# Side-chain replacements in a minibinder against an FAD-binding oxidoreductase

The target is an FAD-binding oxidoreductase from Gammaproteobacteria, possibly just one domain of it. The site is mostly helical, with some loop residues, and mixes nonpolar and charged side chains.

Target sequence: MANEESQLADFTTDGCSMFPDGTNEQPTLWRHCCVAHDFSYWQGGTYQQRKLADKALRLCLAEVDLPSLGSMMEIGVRLGGSPYFPTPFRWGYGWPYMRGYKALTEQELVKVAEKAPSNLKDY

Starting binder, 66 residues: SQKEENKEKLMDLVRRAFIAGDDPRQSELAPETQRELEDVANELIAQGVTLAEIFGLYGEALASMQ

This is the structural model for those sequences.
């Protein structure tokens, strides 16, 4: 590997993209669900892995007793999180744009492990 | 136009996805609906529809089910 093929950006998250993190009364009620989803999206991977990440978002909302909202959010991220949109919240946003659904190589998995936060609760 | 047909298709897919999703803990979006939602969004973006517009259509579809 003579040249670096891909650079992994540091993990960043703003919680839910284009959507509230909670209610007026509990303004971060489901923020942790969006942070976990962003962690999966930052890493990217296969189409099946995106489906599992979106389902996990729905199930996370169900755990805070908001299953209908979880279903709405799953549909929303399916519509807006395409790896083919050059947005900061696309599937695979930690990597350069146009990666699509390419599986991570072993070297890329090492990069993810090196840059992964030790505790998502800090976000 | 094809663009307007795709906007209606997106709204229909959103409505169908909600009807198919019974219990979020026990169900998931139908596999064909999941792929179709992504595909129609990609087509709309390629046709110049903004992501904000797509979320507006999503909201319209939700409102029509009230």
């Amino acid at each position: 590997m003579a040249n670096e093929e891909s650079q992994l950006a540091d993990f960043t998250t703003d919680g839910c993209s284009m959507f509230p993190d909670g209610t007026n009364e509990q303004p971060t009620l489901w923020r942790h669900c969006c942070v976990a989803h962003d962690f999966s999206y930052w890493q990217g991977g296969t189409y099946q892995q995106r489906k599992l990440a979106d389902k996990a978002l729905r199930l996370c909302l169900a755990e805070v007793d908001l299953p209908s909202l979880g279903s709405m959010m799953e549909i929303g991220v399916r519509l807006g999180g395409s790896p083919y949109f050059p947005t900061p919240f696309r599937w695979g946003y930690g990597w350069p744009y146009m990666r699509g659904y390419k599986a991570l190589t072993e070297q890329e998995l090492v990069k993810v492990a090196e840059k992964a936060p030790s505790n998502l609760k800090d976000y | 136009s094809q663009k307007e047909e795709n906007k209606e298709k997106l709204m229909d897919l959103v409505r169908r996805a909600f009807i198919a999703g019974d219990d979020p803990r026990q169900s998931e979006l139908a596999p064909e609906t999941q792929r179709e939602l992504e595909d129609v969004a990609n087509e709309l973006i390629a046709q110049g529809v903004t992501l904000a517009e797509i979320f507006g259509l999503y909201g319209e579809a939700l409102a029509s089910m009230q």

Every structure and binding outcome here comes from computation, and nothing has been measured. Each variant is built on and compared with the current lead, meaning the best design so far. At first that is the starting binder, which cannot be placed reliably on the target.

## 1. L29H

Binder L29 sits in helix 2 and has no assignable contacts while the binding mode is uncertain. Predicted affinity with L29H declines from that of the starting binder.

The histidine variant cannot be placed reliably either, so contacts do not explain the drop. Leucine stays.

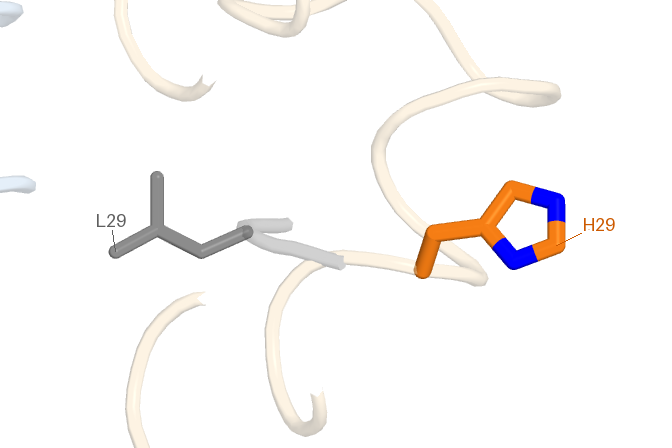
L29H, with the old binder laid onto the new pose, the old side chain gray and the new one orange; target residues, blue in close-ups, are too distant to appear. Each close-up shows one of several predicted models, with close polar atoms joined by dashes; the text follows the consensus of the predictions, so the two can differ.

## 2. P24F

Binder P24 lies in the loop between helices 1 and 2, again without known partners. When P24F is introduced, the modelled complex is weaker.

Docking remains uncertain. Proline may help hold the loop in shape, but no dependable contacts support that idea. The starting binder remains the current lead.

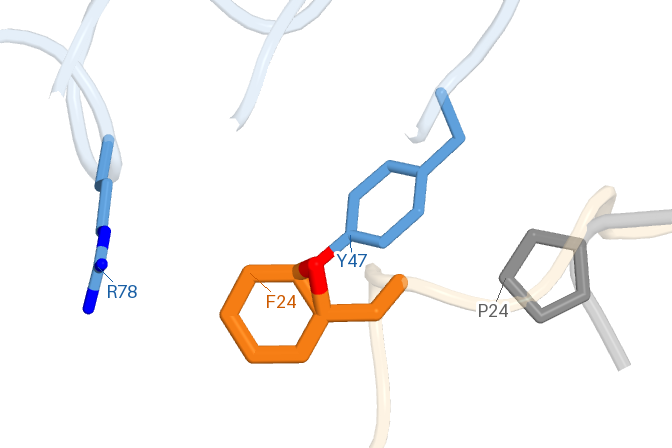
P24F with target Y47 and R78, the old binder laid onto the new pose.

## 3. D22S

This replacement swaps an aspartate in binder helix 1, its contacts undefined, for a small neutral serine. The resulting design is predicted to bind far more tightly than the current lead.

The binder now has a well-defined placement, with its S22 just grazing target P67, S68 and S71. Such light contact suggests that the benefit comes from removing a carboxylate, which is costly to strip of water at an interface. D22S is carried forward.

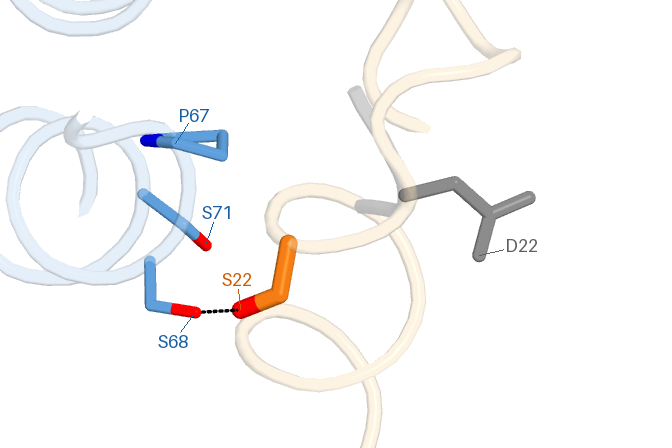
D22S with target P67, S68 and S71, the old binder laid onto the new pose.

## 4. E38W

Binder E38, in helix 2, rests against target Y47 and forms a salt bridge with target R78. The expectation from modelling is that E38W weakens binding greatly.

The variant has no convincing docked arrangement. Tryptophan cannot pair its charge with arginine as glutamate does, being neutral, and its bulk may also be hard to fit. Glutamate is kept.

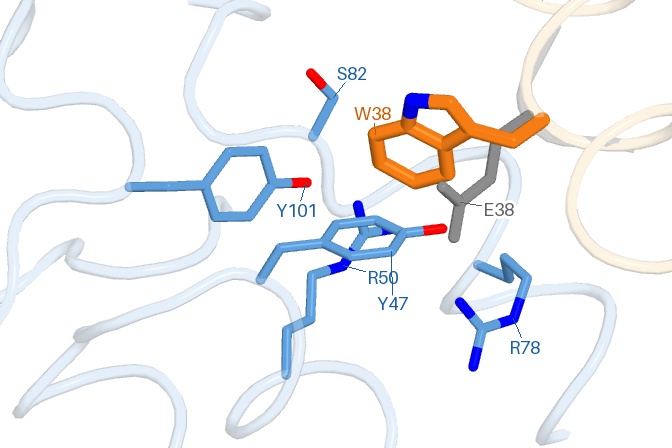
E38W laid onto the earlier design's pose, with target Y47, R50, R78, S82 and Y101.

## 5. L62H

Binder L62, in helix 3, lies against target M72. For L62H, the computed consequence is much worse binding.

The binding mode becomes uncertain. Leucine against methionine is a good nonpolar match, which the more polar imidazole ring probably cannot reproduce. The replacement is dropped.

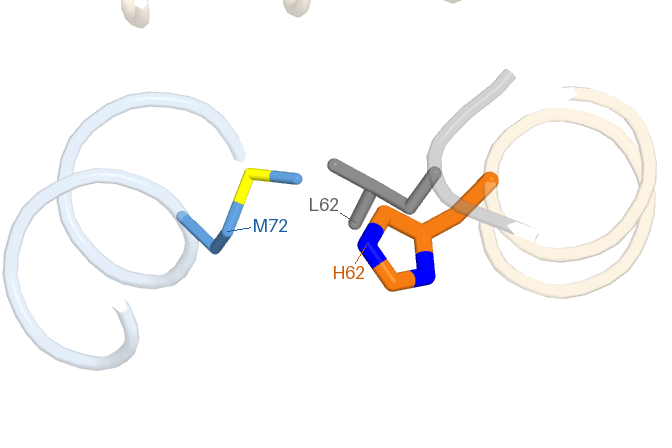
L62H beside target M72.

## 6. V14F

Binder V14, in helix 1, contacts target I75. Predicted affinity with V14F falls far below that of the current lead.

No reliable complex emerges. Both side chains are hydrophobic, so size and shape are the likely problem: a ring may not fit where valine does. V14 stays.

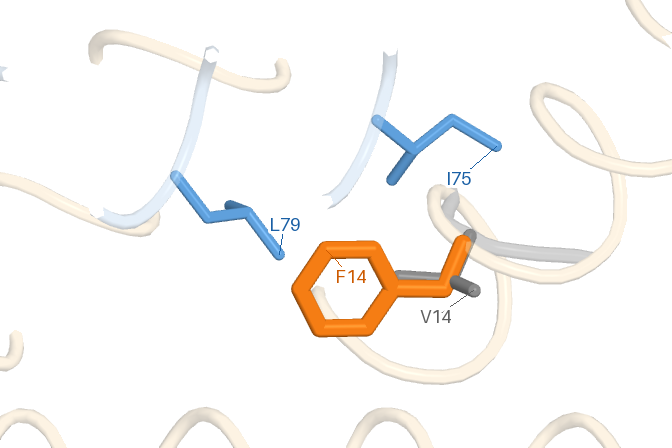
V14F laid onto the earlier design's pose, with target I75 and L79.

## 7. R35D

Binder R35, in helix 2, has no consistent partner on the target. When R35D reverses its charge, the modelled complex is much tighter.

D35 forms a salt bridge with target K51 and both hydrogen-bonds to and leans on target Y47. Elsewhere, binder Q34 gains a backbone hydrogen bond to target R78, and binder L37 and A41 meet target I75 and L79 respectively, although binder F55 loses target G76. An acid probably suits this basic patch where arginine is repelled, letting helix 2 settle in. R35D joins D22S in the current lead.

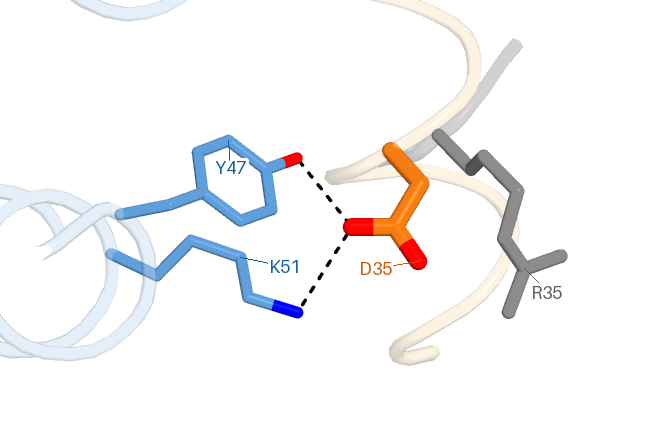
R35D with target Y47 and K51.

## 8. L10E

Binder L10, in helix 1, touches target L79. The L10E variant is predicted to be a far looser binder than the current lead.

E10 makes no lasting target contact, and helix 1 repacks: binder V14 moves from target I75 to L79, while binder F18 trades packing against target S68 and S71 for I75 and G76. A charge in nonpolar surroundings may disturb how the whole helix sits. Leucine is retained.

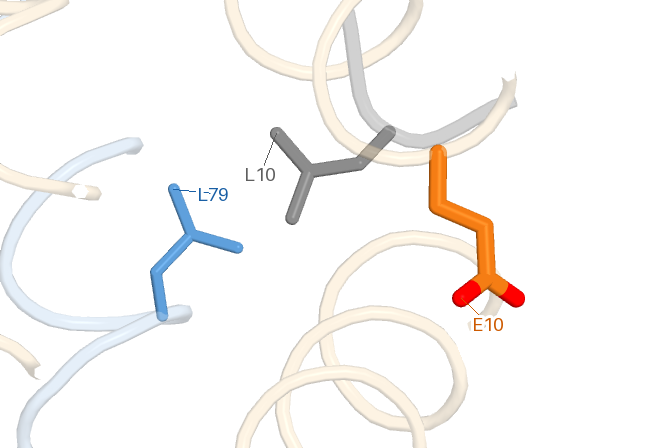
L10E with target L79.

## 9. F55E

Binder F55, in helix 3, lies over target G80. Going by the prediction, F55E weakens binding severely.

The binder no longer docks in a dependable way. Glycine leaves a shallow surface that an aromatic ring can cover well, whereas glutamate would likely bury an unpaired charge there. The current lead is unchanged.

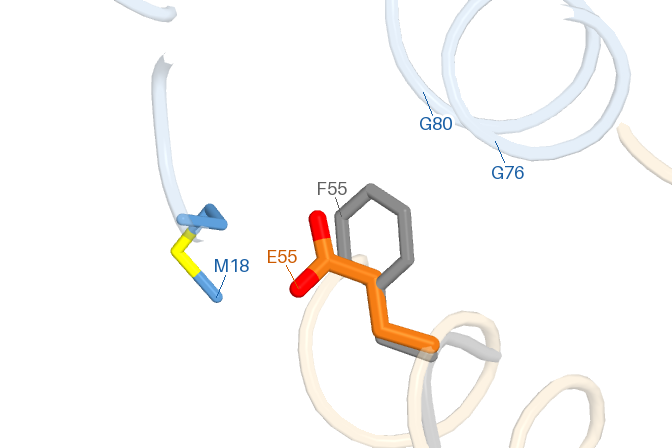
F55E laid onto the earlier design's pose, with target M18, G76 and G80.

## 10. A41Y

Binder A41, in helix 2, sits against target L79. With A41Y, computed binding worsens sharply.

The placement is too uncertain to assign contacts to the tyrosine. Alanine probably permits a close approach that a large ring obstructs, and it is kept.

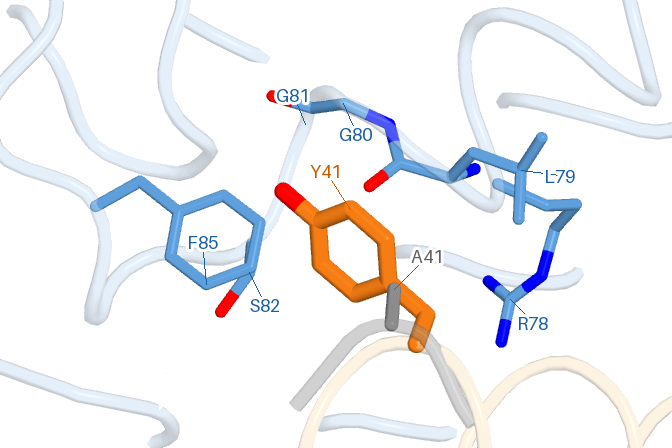
A41Y laid onto the earlier design's pose, with target R78, L79, G80, G81, S82 and F85.

## 11. Q34L

Binder Q34, in helix 2, contacts target K51 and hydrogen-bonds through its backbone to target R78. Predicted affinity with Q34L improves on the current lead.

L34 nestles against target E74, I75 and R78. Binder D35 adds a salt bridge to target R78, binder A17 a backbone hydrogen bond to target S71, and binder I54 a contact with target L79. In exchange, binder L10, S27 and E28 lose their links to target L79, R58 and K55 respectively. Leucine plausibly suits the nonpolar surface formed by isoleucine and the carbon stems of its charged neighbours. Q34L is carried forward with D22S+R35D.

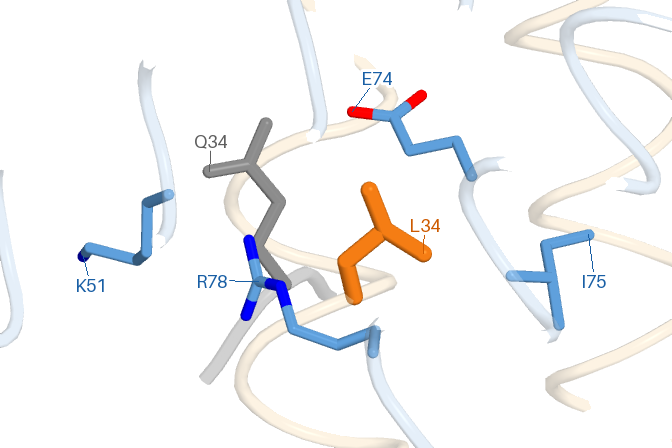
Q34L with target K51, E74, I75 and R78.

## 12. F18Y

Binder F18, in helix 1, covers target S68, S71 and M72, and its backbone hydrogen-bonds to S71. When F18Y is introduced, the predicted strength of the complex is about the same.

Y18 keeps all those interactions. The shared ring seems to do the work, with the hydroxyl adding no evident benefit. The current lead keeps phenylalanine.

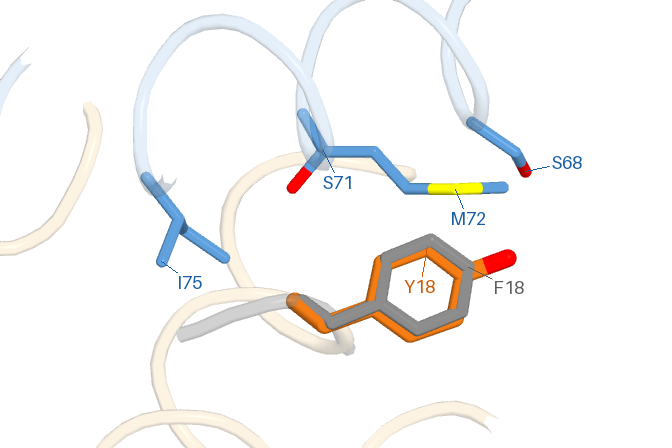
F18Y with target S68, S71, M72 and I75.

## 13. V14Y

Binder V14 still meets target I75 from helix 1. With tyrosine there, the design is expected to bind more loosely than the current lead.

Y14 reaches both I75 and L79 of the target, but binder I54 loses target L79, and binder Y58 loses target G76 and L79. The ring appears to crowd out helix 3 packing, consistent with the size problem suggested by V14F. Valine stays.

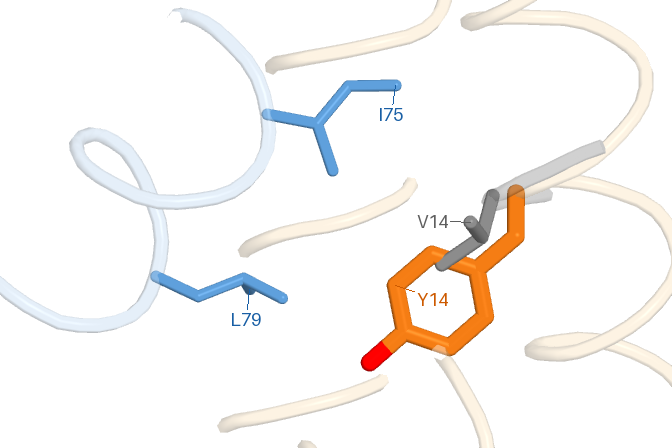
V14Y with target I75 and L79.

## 14. G21Y

Binder G21, in helix 1, only brushes target R58, P67 and S71. The modelling suggests that G21Y weakens binding.

Y21 lies against target R58, S71 and E74 and hydrogen-bonds to E74, while binder F18 gains target I75 and binder D35 regains target Y47. However, the backbone hydrogen bonds from binder A17 and F18 to target S71 disappear, as does the packing of binder S22 against target S68. The new contacts probably fail to repay the loss of the close approach that glycine allows. G21Y is set aside.

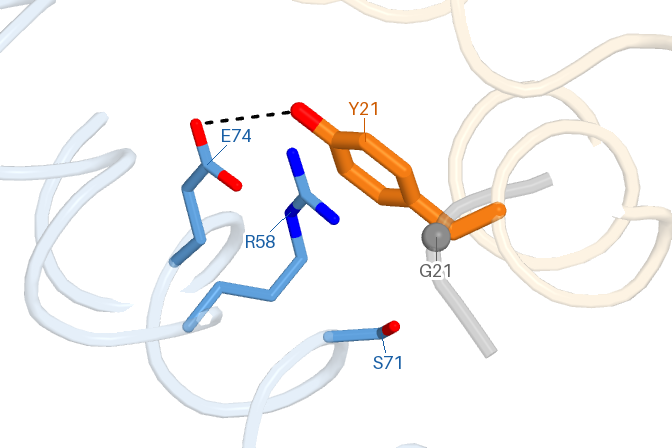
G21Y with target R58, S71 and E74.

## 15. G21D

The same binder glycine, lightly touching target R58, P67 and S71, now becomes aspartate. The predicted consequence is far worse binding.

D21 contacts and hydrogen-bonds to target S71, but binder A17 and F18 again lose their backbone bonds to it. F18 also leaves target S68 for I75, and binder L10 and L29 pick up target L79 and R58 respectively. Very different side chains disrupting the same bonds points to a lack of room, perhaps compounded here by a partly buried charge. Glycine stays.

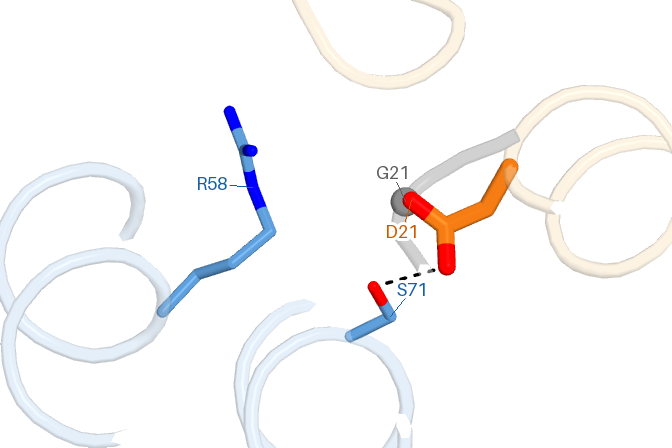
G21D with target R58 and S71.

## 16. E38W

In the current lead, binder E38 on helix 2 rests against target Y47 and R78, hydrogen-bonds to Y47, and forms salt bridges with target R50 and R78. Predicted affinity with E38W declines.

W38 contacts target Y47, R78 and S82, and binder D35 gains a hydrogen bond to Y47, but the glutamate's polar interactions are gone, which likely explains the loss. The penalty is milder than in variant 4, possibly because R35D+Q34L now helps anchor helix 2. Glutamate is retained.

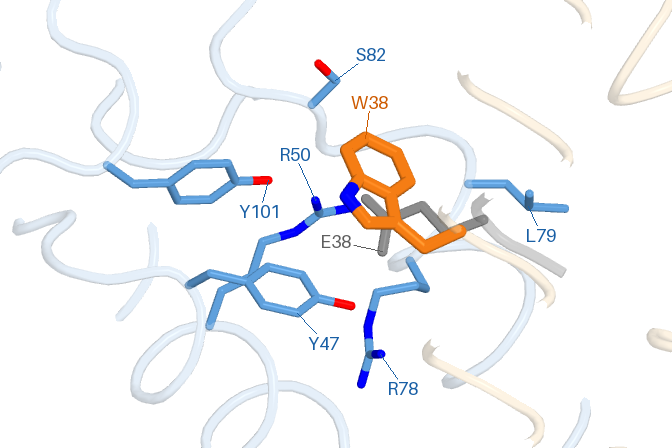
E38W with target Y47, R50, R78, L79, S82 and Y101.

## What this target wants from a binder

The best design of the series is D22S+R35D+Q34L, which has a confidently modelled interface and is predicted to bind far better than the start.

Final sequence: SQKEENKEKLMDLVRRAFIAGSDPRQSELAPETLDELEDVANELIAQGVTLAEIFGLYGEALASMQ

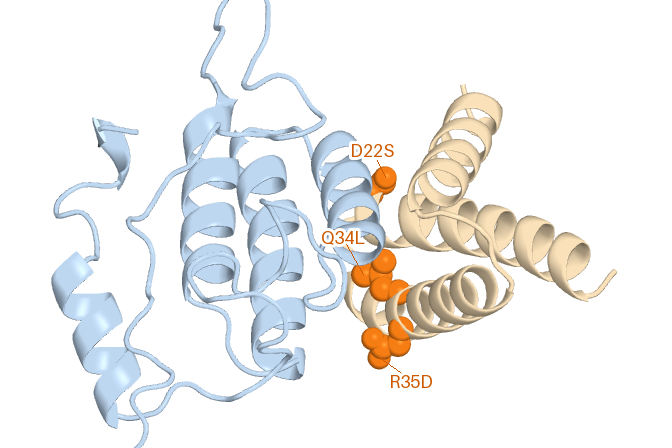
The whole final complex, with the target pale blue, the binder pale orange and the side chains that differ from the start as orange spheres.

The predictions favor nonpolar coverage of the target helix bearing M72, I75, G76, L79 and G80. Binder V14, L34, F55 and L62 supply it, along with an aromatic ring at position 18, where phenylalanine and tyrosine do about equally well. Binder L37, I54 and Y58 share this surface, and binder I45 and L51 reach target F85, though no variant tests these positions.

Facing target Y47, R50, K51 and R78, the predictions favor acids at binder positions 35 and 38. Near target S68 and S71, they favor small neutral residues: glycine at binder position 21, which appears to let the backbone come close, and serine at 22, which hydrogen-bonds to target S68 in the final model.

They disfavor large rings at binder positions 14, 21, 38 and 41, acids at 10, 21, 22 and 55, arginine at 35 and histidine at 62. A bigger side chain may touch more of the target and still lower predicted affinity if it displaces backbone hydrogen bonds, salt bridges or a neighbour's packing.